Reading binder edits against a plant dynein light chain

The site on this dynein light chain from Pentapetalae poses a mixed chemical problem. A helix presents leucine, alanine and valine side chains, while the neighbouring strand and loops offer charges and backbone hydrogen-bonding groups. A binder has to cover the greasy part and still satisfy the polar groups it takes away from water. Every structure and outcome below is computed, and no affinity has been measured.

Target sequence: MEKKKKGHLSEKEKPVMQDDRIHQRSKGRTQDQSPKEELLRLAATAVSCNIRLRSSDMPVHMQERALRCTRSFLDSSSPNLRPNNTHLARALKKEFDSVYGPAWHCVVGKSFGSFVTHSPGGFLYFSLDSLSVLLFQTVVQLVTEPTRS

Starting binder, 87 residues: QLEIFFNSKEPGENQTLLYVELRYDKESDEYLVSVYLKRGSSPVFEYSTHSKEEALEIFKKLAKALKELAEKDGRYYVKARETNVSN

Predicted structure:
């Protein structure tokens, strides 16, 4: 219960483990399961989507979302033609802005050089055969004037 | 060669090889677990670690997960191999 940090959690008290196996492993809980299981699922998703993960600084579940969004976009387009690169870039940026908040940027192309500064955890580079997709996040200050830098 | 629309069948082949490899890279002192979708040049997935034990665990689990995928999707055939992981 973390409402905020001052509230204090509590002490709900149930002392014991009389049956609550807190003693079970779940107490270490999810710390060791998340990286490995998510990583395996990401690899299987990359295979199923036929996408090569090239470089990342991004939580694994977000990487998986990017791959699934890309595949879903391509599957919903005309099966005889590829959608143009800007449409895919817009679909990815829109999905990520909507789910994780702005500001995401996406570049799709066959060959490009790039060097970007990105928020920690907000960088993914992957390819589908000959197209490369660069997806990354930056902090954008809204015009509400908190301070400009 | 652009494009891959979700299927990667080649004419003349019934299945695409999924190849899982565990290897040691002397220059970076890391163990790498890689998945290749065809005999291609770059992997579709790669994980590296300095821990041989972690690499073996990921390699075995990944090979099992991809074999299960191939059982559901007959377009894939899976092989897994360890290469030069002793030393």
């Amino acid at each position: 219960m973390e409402k905020k940090k001052k509230g204090h959690l509590s002490e709900k008290e149930k002392p014991v483990m009389q049956d609550d196996r807190i003693h079970q492993r779940s107490k270490g809980r999810t710390q060791d399961q998340s990286p490995k299981e998510e990583l395996l699922r990401l690899a299987a998703t990359a295979v199923s989507c036929n996408i090569r993960l090239r470089s990342s600084d991004m939580p694994v579940h977000m990487q998986e979302r990017a791959l699934r969004c890309t595949r879903s976009f391509l599957d919903s387009s005309s099966p005889n033609l590829r959608p143009n690169n800007t449409h895919l870039a817009r679909a990815l940026k829109k999905e990520f802005d909507s789910v994780y908040g702005p500001a995401w940027h996406c570049v799709v192309g066959k060959s490009f050089g790039s060097f970007v500064t990105h928020s920690p955890g907000g960088f993914l580079y992957f390819s589908l055969d000959s197209l490369s997709v660069l997806l990354f996040q930056t902090v954008v200050q809204l015009v509400t004037e908190p301070t400009r830098s | 060669q652009l494009e891959i629309f979700f299927n990667s069948k080649e004419p003349g082949e019934n299945q695409t090889l999924l190849y899982v490899e565990l290897r040691y890279d002397k220059e970076s002192d890391e163990y790498l677990v890689s998945v290749y979708l065809k005999r291609g040049s770059s992997p579709v997935f790669e994980y590296s670690t300095h821990s041989k034990e972690e690499a073996l665990e990921i390699f075995k689990k990944l090979a099992k997960a991809l074999k299960e995928l191939a059982e559901k999707d007959g377009r894939y055939y899976v092989k897994a191999r360890e290469t030069n992981v002793s030393n």

At the start, the binder's third strand and its helix lie against the target helix, and binder V44 pairs backbone to backbone with target L53. Each variant is made from the best design so far, the baseline, and compared with it. All edits are to the binder.

The first variant is V35->L/E46->Q. V35, on the second strand, grazes target V47, and E46, on the third, has no steady partner. One would expect this variant, from the prediction, to bind far more weakly than the baseline. No reliable pose emerges. A longer side chain at 35 might disturb local packing, but the two edits cannot be separated here.

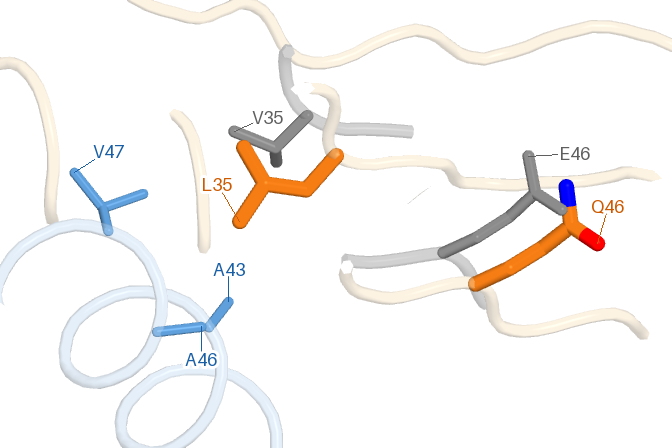
V35->L/E46->Q is laid onto the earlier pose near target A43, A46 and V47, with old side chains gray, new ones orange and target residues blue. Only one of the repeated predictions is pictured each time, with dashes for its possible hydrogen bonds; only those that persist from model to model count as bonds in the text.

Next is F6->L/L66->R. F6 is a loop residue with no lasting target contact, and L66, in the helix, rests on target V47. If these edits are made, the binder is predicted to bind much worse. The model cannot place it with confidence. Arginine would bring a charge against a nonpolar patch, a plausible cause, though F6 could also matter to the fold.

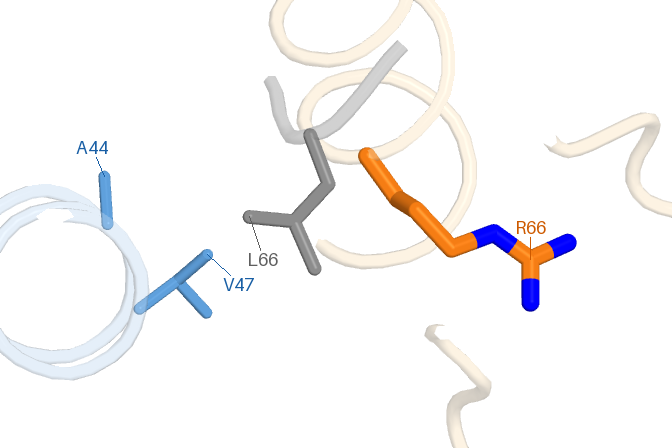
L66->R is overlaid on the earlier pose beside target A44 and V47.

I4->L/L66->H changes the same leucine over target V47, along with I4, a loop residue that makes no steady contact. In the model, this pair appears to impair binding severely, and no trustworthy pose results. Histidine is usually neutral, so if position 66 is responsible both times, polarity or shape may be enough to spoil the fit.

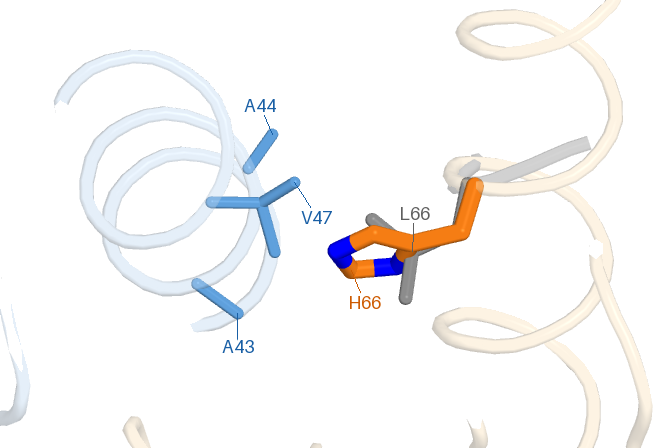
L66->H is overlaid on the earlier pose with target A43, A44 and V47.

F6->M/Y47->R combines the noncontacting F6 with Y47, whose ring sits on target L39 from the third strand. These edits may render the binder far less potent at binding, going by the prediction. The complex has no dependable arrangement. A flexible, charged arginine is probably a poor substitute for a ring lying on leucine.

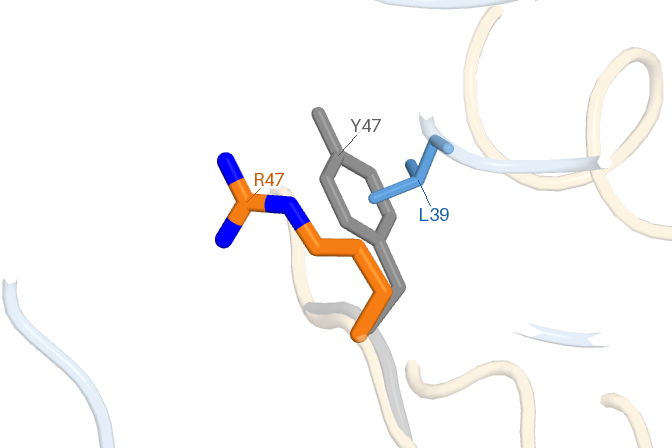
Y47->R is shown on the earlier pose next to target L39.

In F6->D/V44->W, the loop phenylalanine changes together with V44, which touches target I51 and R52 and pairs with the backbone of L53. After these edits, the modelled binder likely binds much more loosely. Its placement is uncertain. Tryptophan may be too bulky where two backbones must approach closely, although the aspartate could contribute.

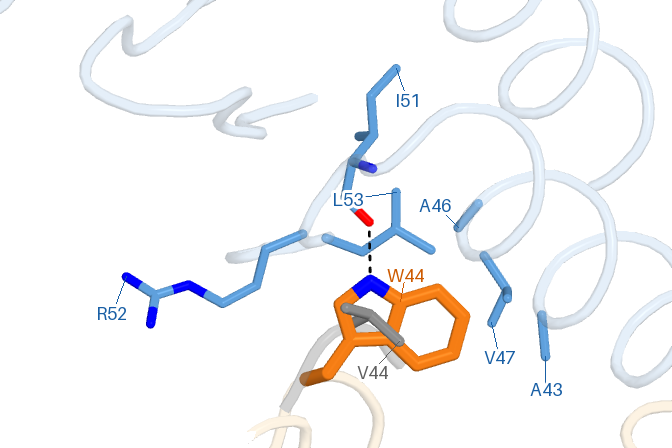
V44->W is shown among target A43, A46, V47, I51, R52 and L53.

L2->A/L62->D alters L2, a loop residue without a steady contact, and L62, which lies on target L40 from the helix. Predicted affinity for this variant is far lower than the baseline's, and no convincing pose is found. Burying a carboxylate against leucine costs its hydration and offers nothing in return, which makes position 62 the likelier culprit.

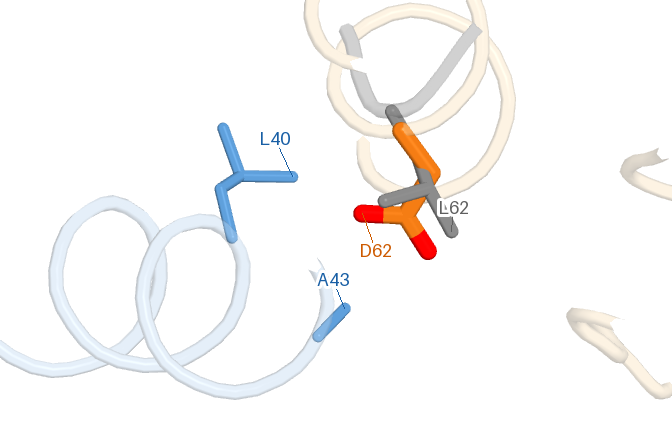
L62->D is placed on the earlier pose near target L40 and A43.

F6->H/I58->R pairs another change to the loop phenylalanine with one to I58, a helix residue touching target K36 and L39. One would expect the variant, as modelled, to bind far more weakly. Again the binder has no reliable placement. Arginine would put a positive charge near the target's lysine and remove compact cover from its leucine. Every F6 edit so far has come with an interface edit, so its own effect is unknown.

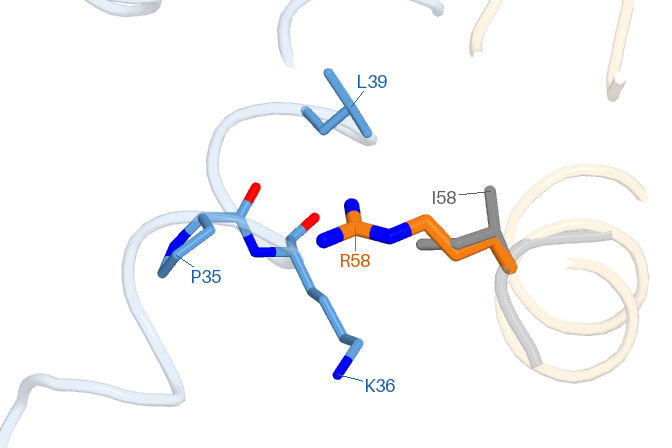
I58->R is placed on the earlier pose by target P35, K36 and L39.

Y47->F/K61->M edits the ring on target L39 and the helix lysine that leans on target L40. If both edits are made, the binder is predicted to bind better. The pose shifts, F47 stays on L39, and M61 reaches target K36 as well as L40. Both edits remove a polar tip while keeping a long or flat nonpolar body, which probably suits these leucines, and methionine also removes a positive charge near K36. Neither can claim the credit alone. Both are carried into the new baseline.

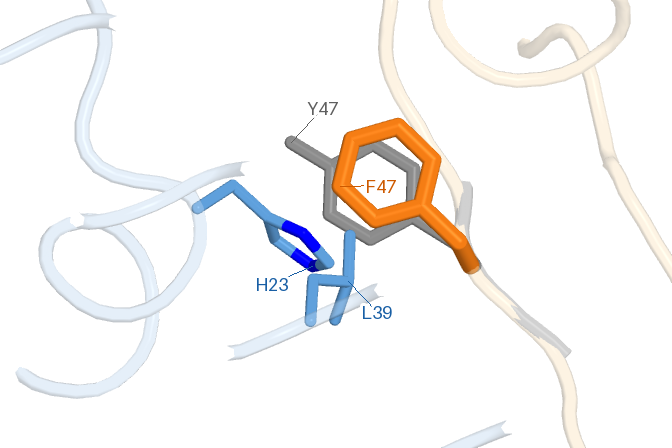
Y47->F is shown with target H23 and L39, the old binder laid onto the new pose.

F47->T/L69->M replaces the phenylalanine on target L39 and the helix leucine on target V47. The pair appears to impair predicted binding badly. In a shifted pose, M69 still meets V47, but T47 only brushes target Q24, S26 and L39. Threonine seems too short to fill the space the ring occupied.

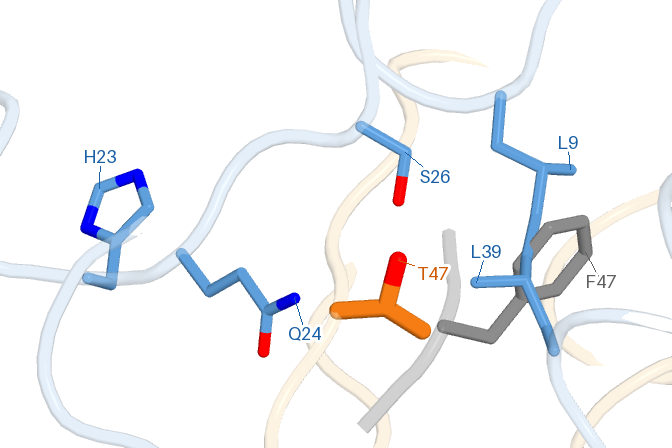
F47->T is shown with target L9, H23, Q24, S26 and L39.

K38->E/E57->D involves K38, a loop residue with no steady partner, and E57, a helix residue that lies against target K36 and forms a salt bridge with it. These edits may leave the binder about equally potent in the prediction. E38 still has no partner, and the shorter D57 keeps the salt bridge, suggesting that either acid can serve. As the pose shifts, binder E30 pairs with target R25, and binder F45 and the E46 backbone engage target Q24, without a clear net gain. The baseline stays.

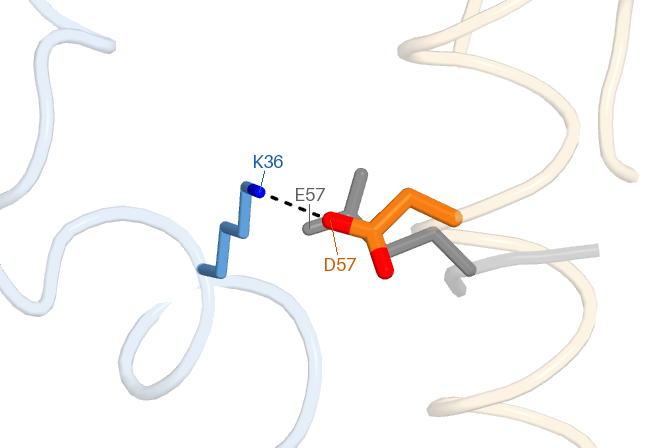
E57->D is shown beside target K36.

E27->L/F47->H changes a loop glutamate with no lasting contact and the ring on target L39. After this pair, the modelled binder likely binds much more loosely. L27 finds no partner and H47 still touches L39, but the pose moves. Binder L66 gains contact with target V47, while binder F45, I58 and M61 lose target L42, L39 and K36, respectively. A smaller, more polar ring may support the surrounding packing less well.

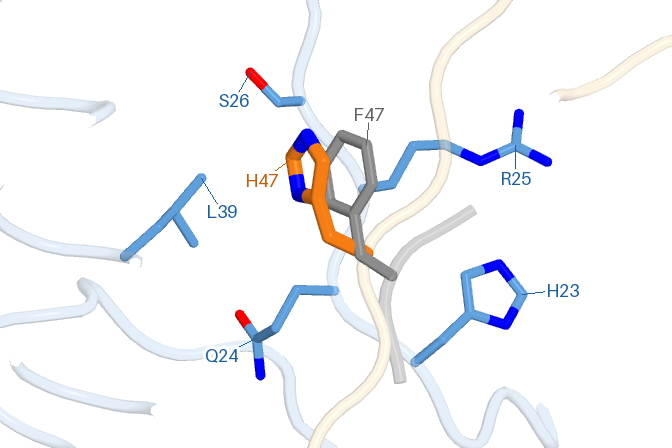
F47->H is shown with target H23, Q24, R25, S26 and L39.

L37->K/E46->Q edits a loop leucine that only skims target V47, N50 and R52, and the strand glutamate with no steady partner. Predicted affinity for this variant is higher than the baseline's. K37 hydrogen bonds to target N50, while Q46 lies against target H23, makes a backbone hydrogen bond to it and pairs with the Q24 backbone. The pose shifts: binder E30 bridges to target R25, binder V44 trades packing on target R52 for A46 and V47, and binder F45 leaves target L42.

Polar side chains plausibly suit these polar margins, though neither edit is isolated. E46->Q was also in the first variant, so that loss more likely reflects V35->L or the different background. K37 and Q46 join the baseline.

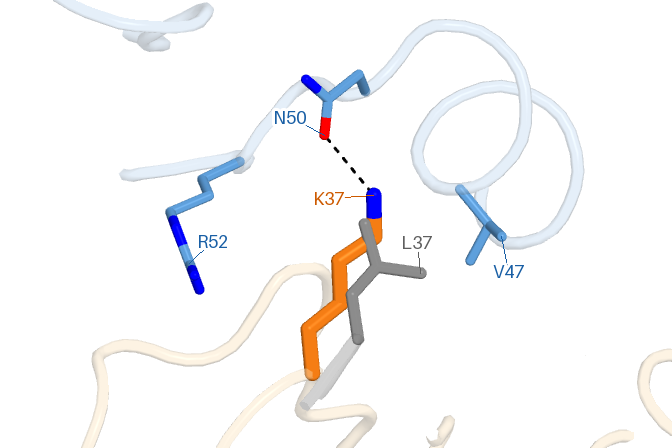
L37->K is shown near target V47, N50 and R52.

S48->A/L69->M changes the third-strand serine whose backbone now pairs with target Q24 and S26, and the leucine on target V47. One would expect this variant, as computed, to bind about as tightly as the baseline. A48 keeps the backbone bonds, which need no hydroxyl, and M69 keeps its V47 contact, although binder E57 loses its salt bridge to target K36. With methionine apparently tolerated, the earlier F47->T/L69->M loss points toward the threonine. Neither edit is kept.

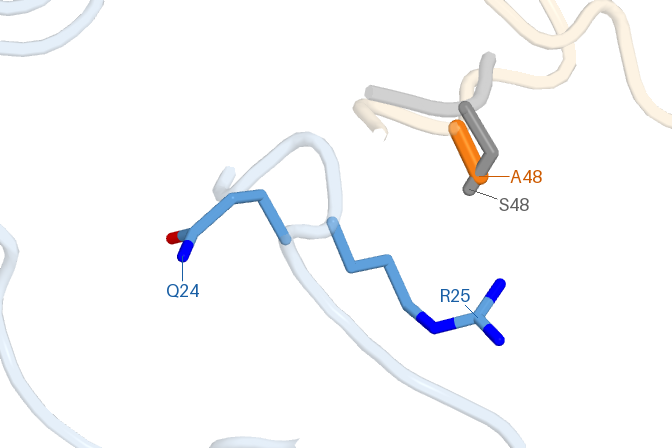
S48->A is shown with target Q24 and R25.

F47->L/I58->V alters the ring, now touching target Q24, R25, S26 and L39, and the isoleucine on target K36 and L39. If these edits are made, predicted binding is much worse. L47 retains only S26 and L39, and V58 has no steady target contact. Both replacements are nonpolar, so lost size and reach are the likely explanation.

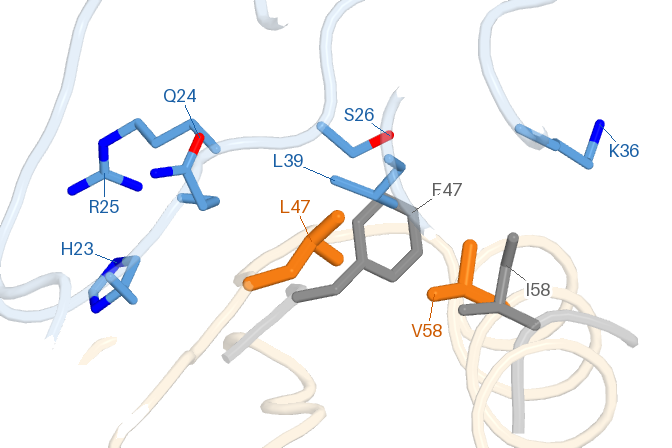
F47->L/I58->V is shown with target H23, Q24, R25, S26, K36 and L39.

L66->F/L69->I edits two helix leucines: L66 lightly touches target A44 and V47, and L69 sits against V47. The combination appears to impair binding in the model. F66 packs on both A44 and V47, but I69 loses its contact, and binder Y76 loses both its packing on V47 and its hydrogen bond to that backbone. New contacts from binder F45 to target L42 and binder S48 to target Q24 evidently do not compensate. The larger ring or the branched isoleucine may disrupt the cluster around V47.

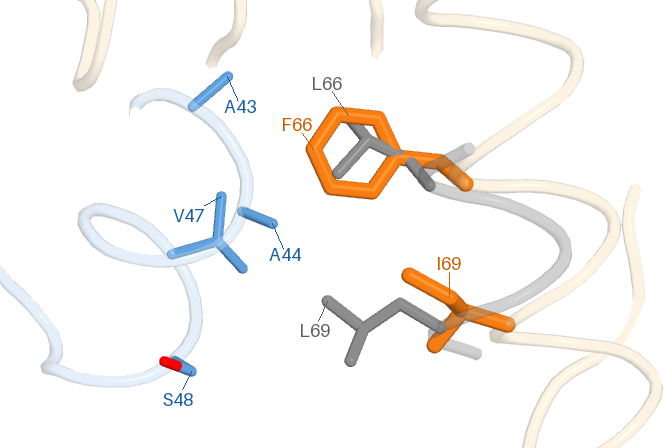
L66->F/L69->I is shown with target A43, A44, V47 and S48.

V35->I/I58->D changes the strand valine that grazes target V47 and the isoleucine on target K36 and L39. This pair may render the binder far less potent, according to the prediction, which yields no reliable pose. Aspartate might seem a natural partner for K36, but it would leave L39 without nonpolar cover from this position. The extra bulk at 35 could also contribute.

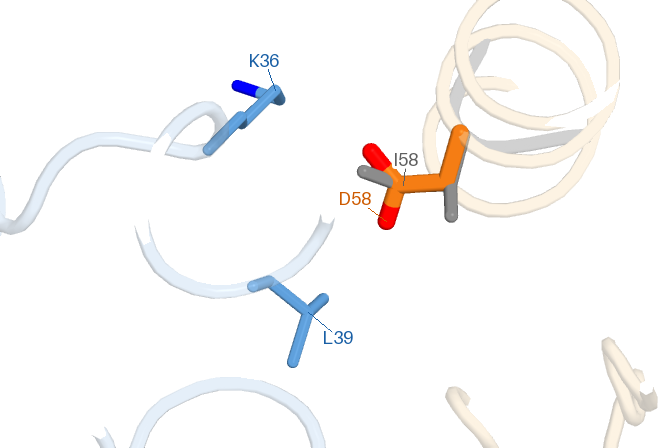
I58->D is overlaid on the earlier pose beside target K36 and L39.

The best design overall carries L37->K/E46->Q/Y47->F/K61->M. It is predicted to bind far better than the start, with a confidently modelled interface.

Final binder: QLEIFFNSKEPGENQTLLYVELRYDKESDEYLVSVYKKRGSSPVFQFSTHSKEEALEIFKMLAKALKELAEKDGRYYVKARETNVSN

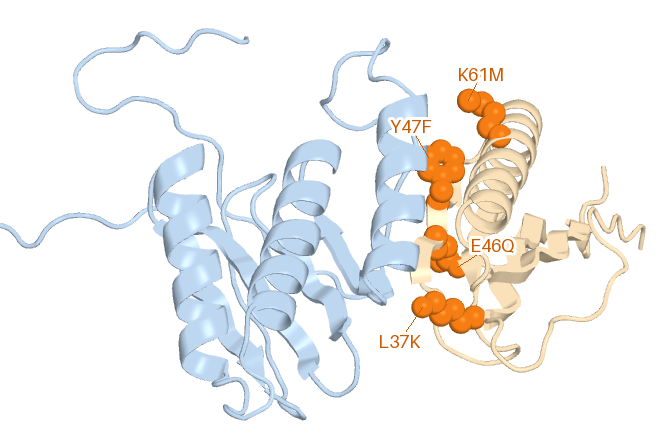
The final complex shows the target in pale blue and the binder in pale orange, with side chains that differ from the start as orange spheres.

The predictions favor well-fitted nonpolar cover along the target helix: binder F45, F47 and I58 on target L39, binder M61 and L62 on target L40, and binder L18, V44, L69 and Y76 around target V47. Phenylalanine looks best among the residues tried at binder 47, isoleucine at 58 and leucine at 66, while 69 appears to accept leucine or methionine.

Around that core, they favor backbone pairing from binder V44 to target L53 and from binder Q46 and S48 to the target's Q24 to S26 loop. Polar side chains fit at the rim, with binder K37 at target N50, Q46 at target H23, E30 at target R25 and an acid at 57 near target K36. Since the edits all came in pairs, the cautions are inferences: avoid charges at binder 47, 58, 62 and 66, smaller side chains at 47 and 58, and added bulk at 44 and possibly 35.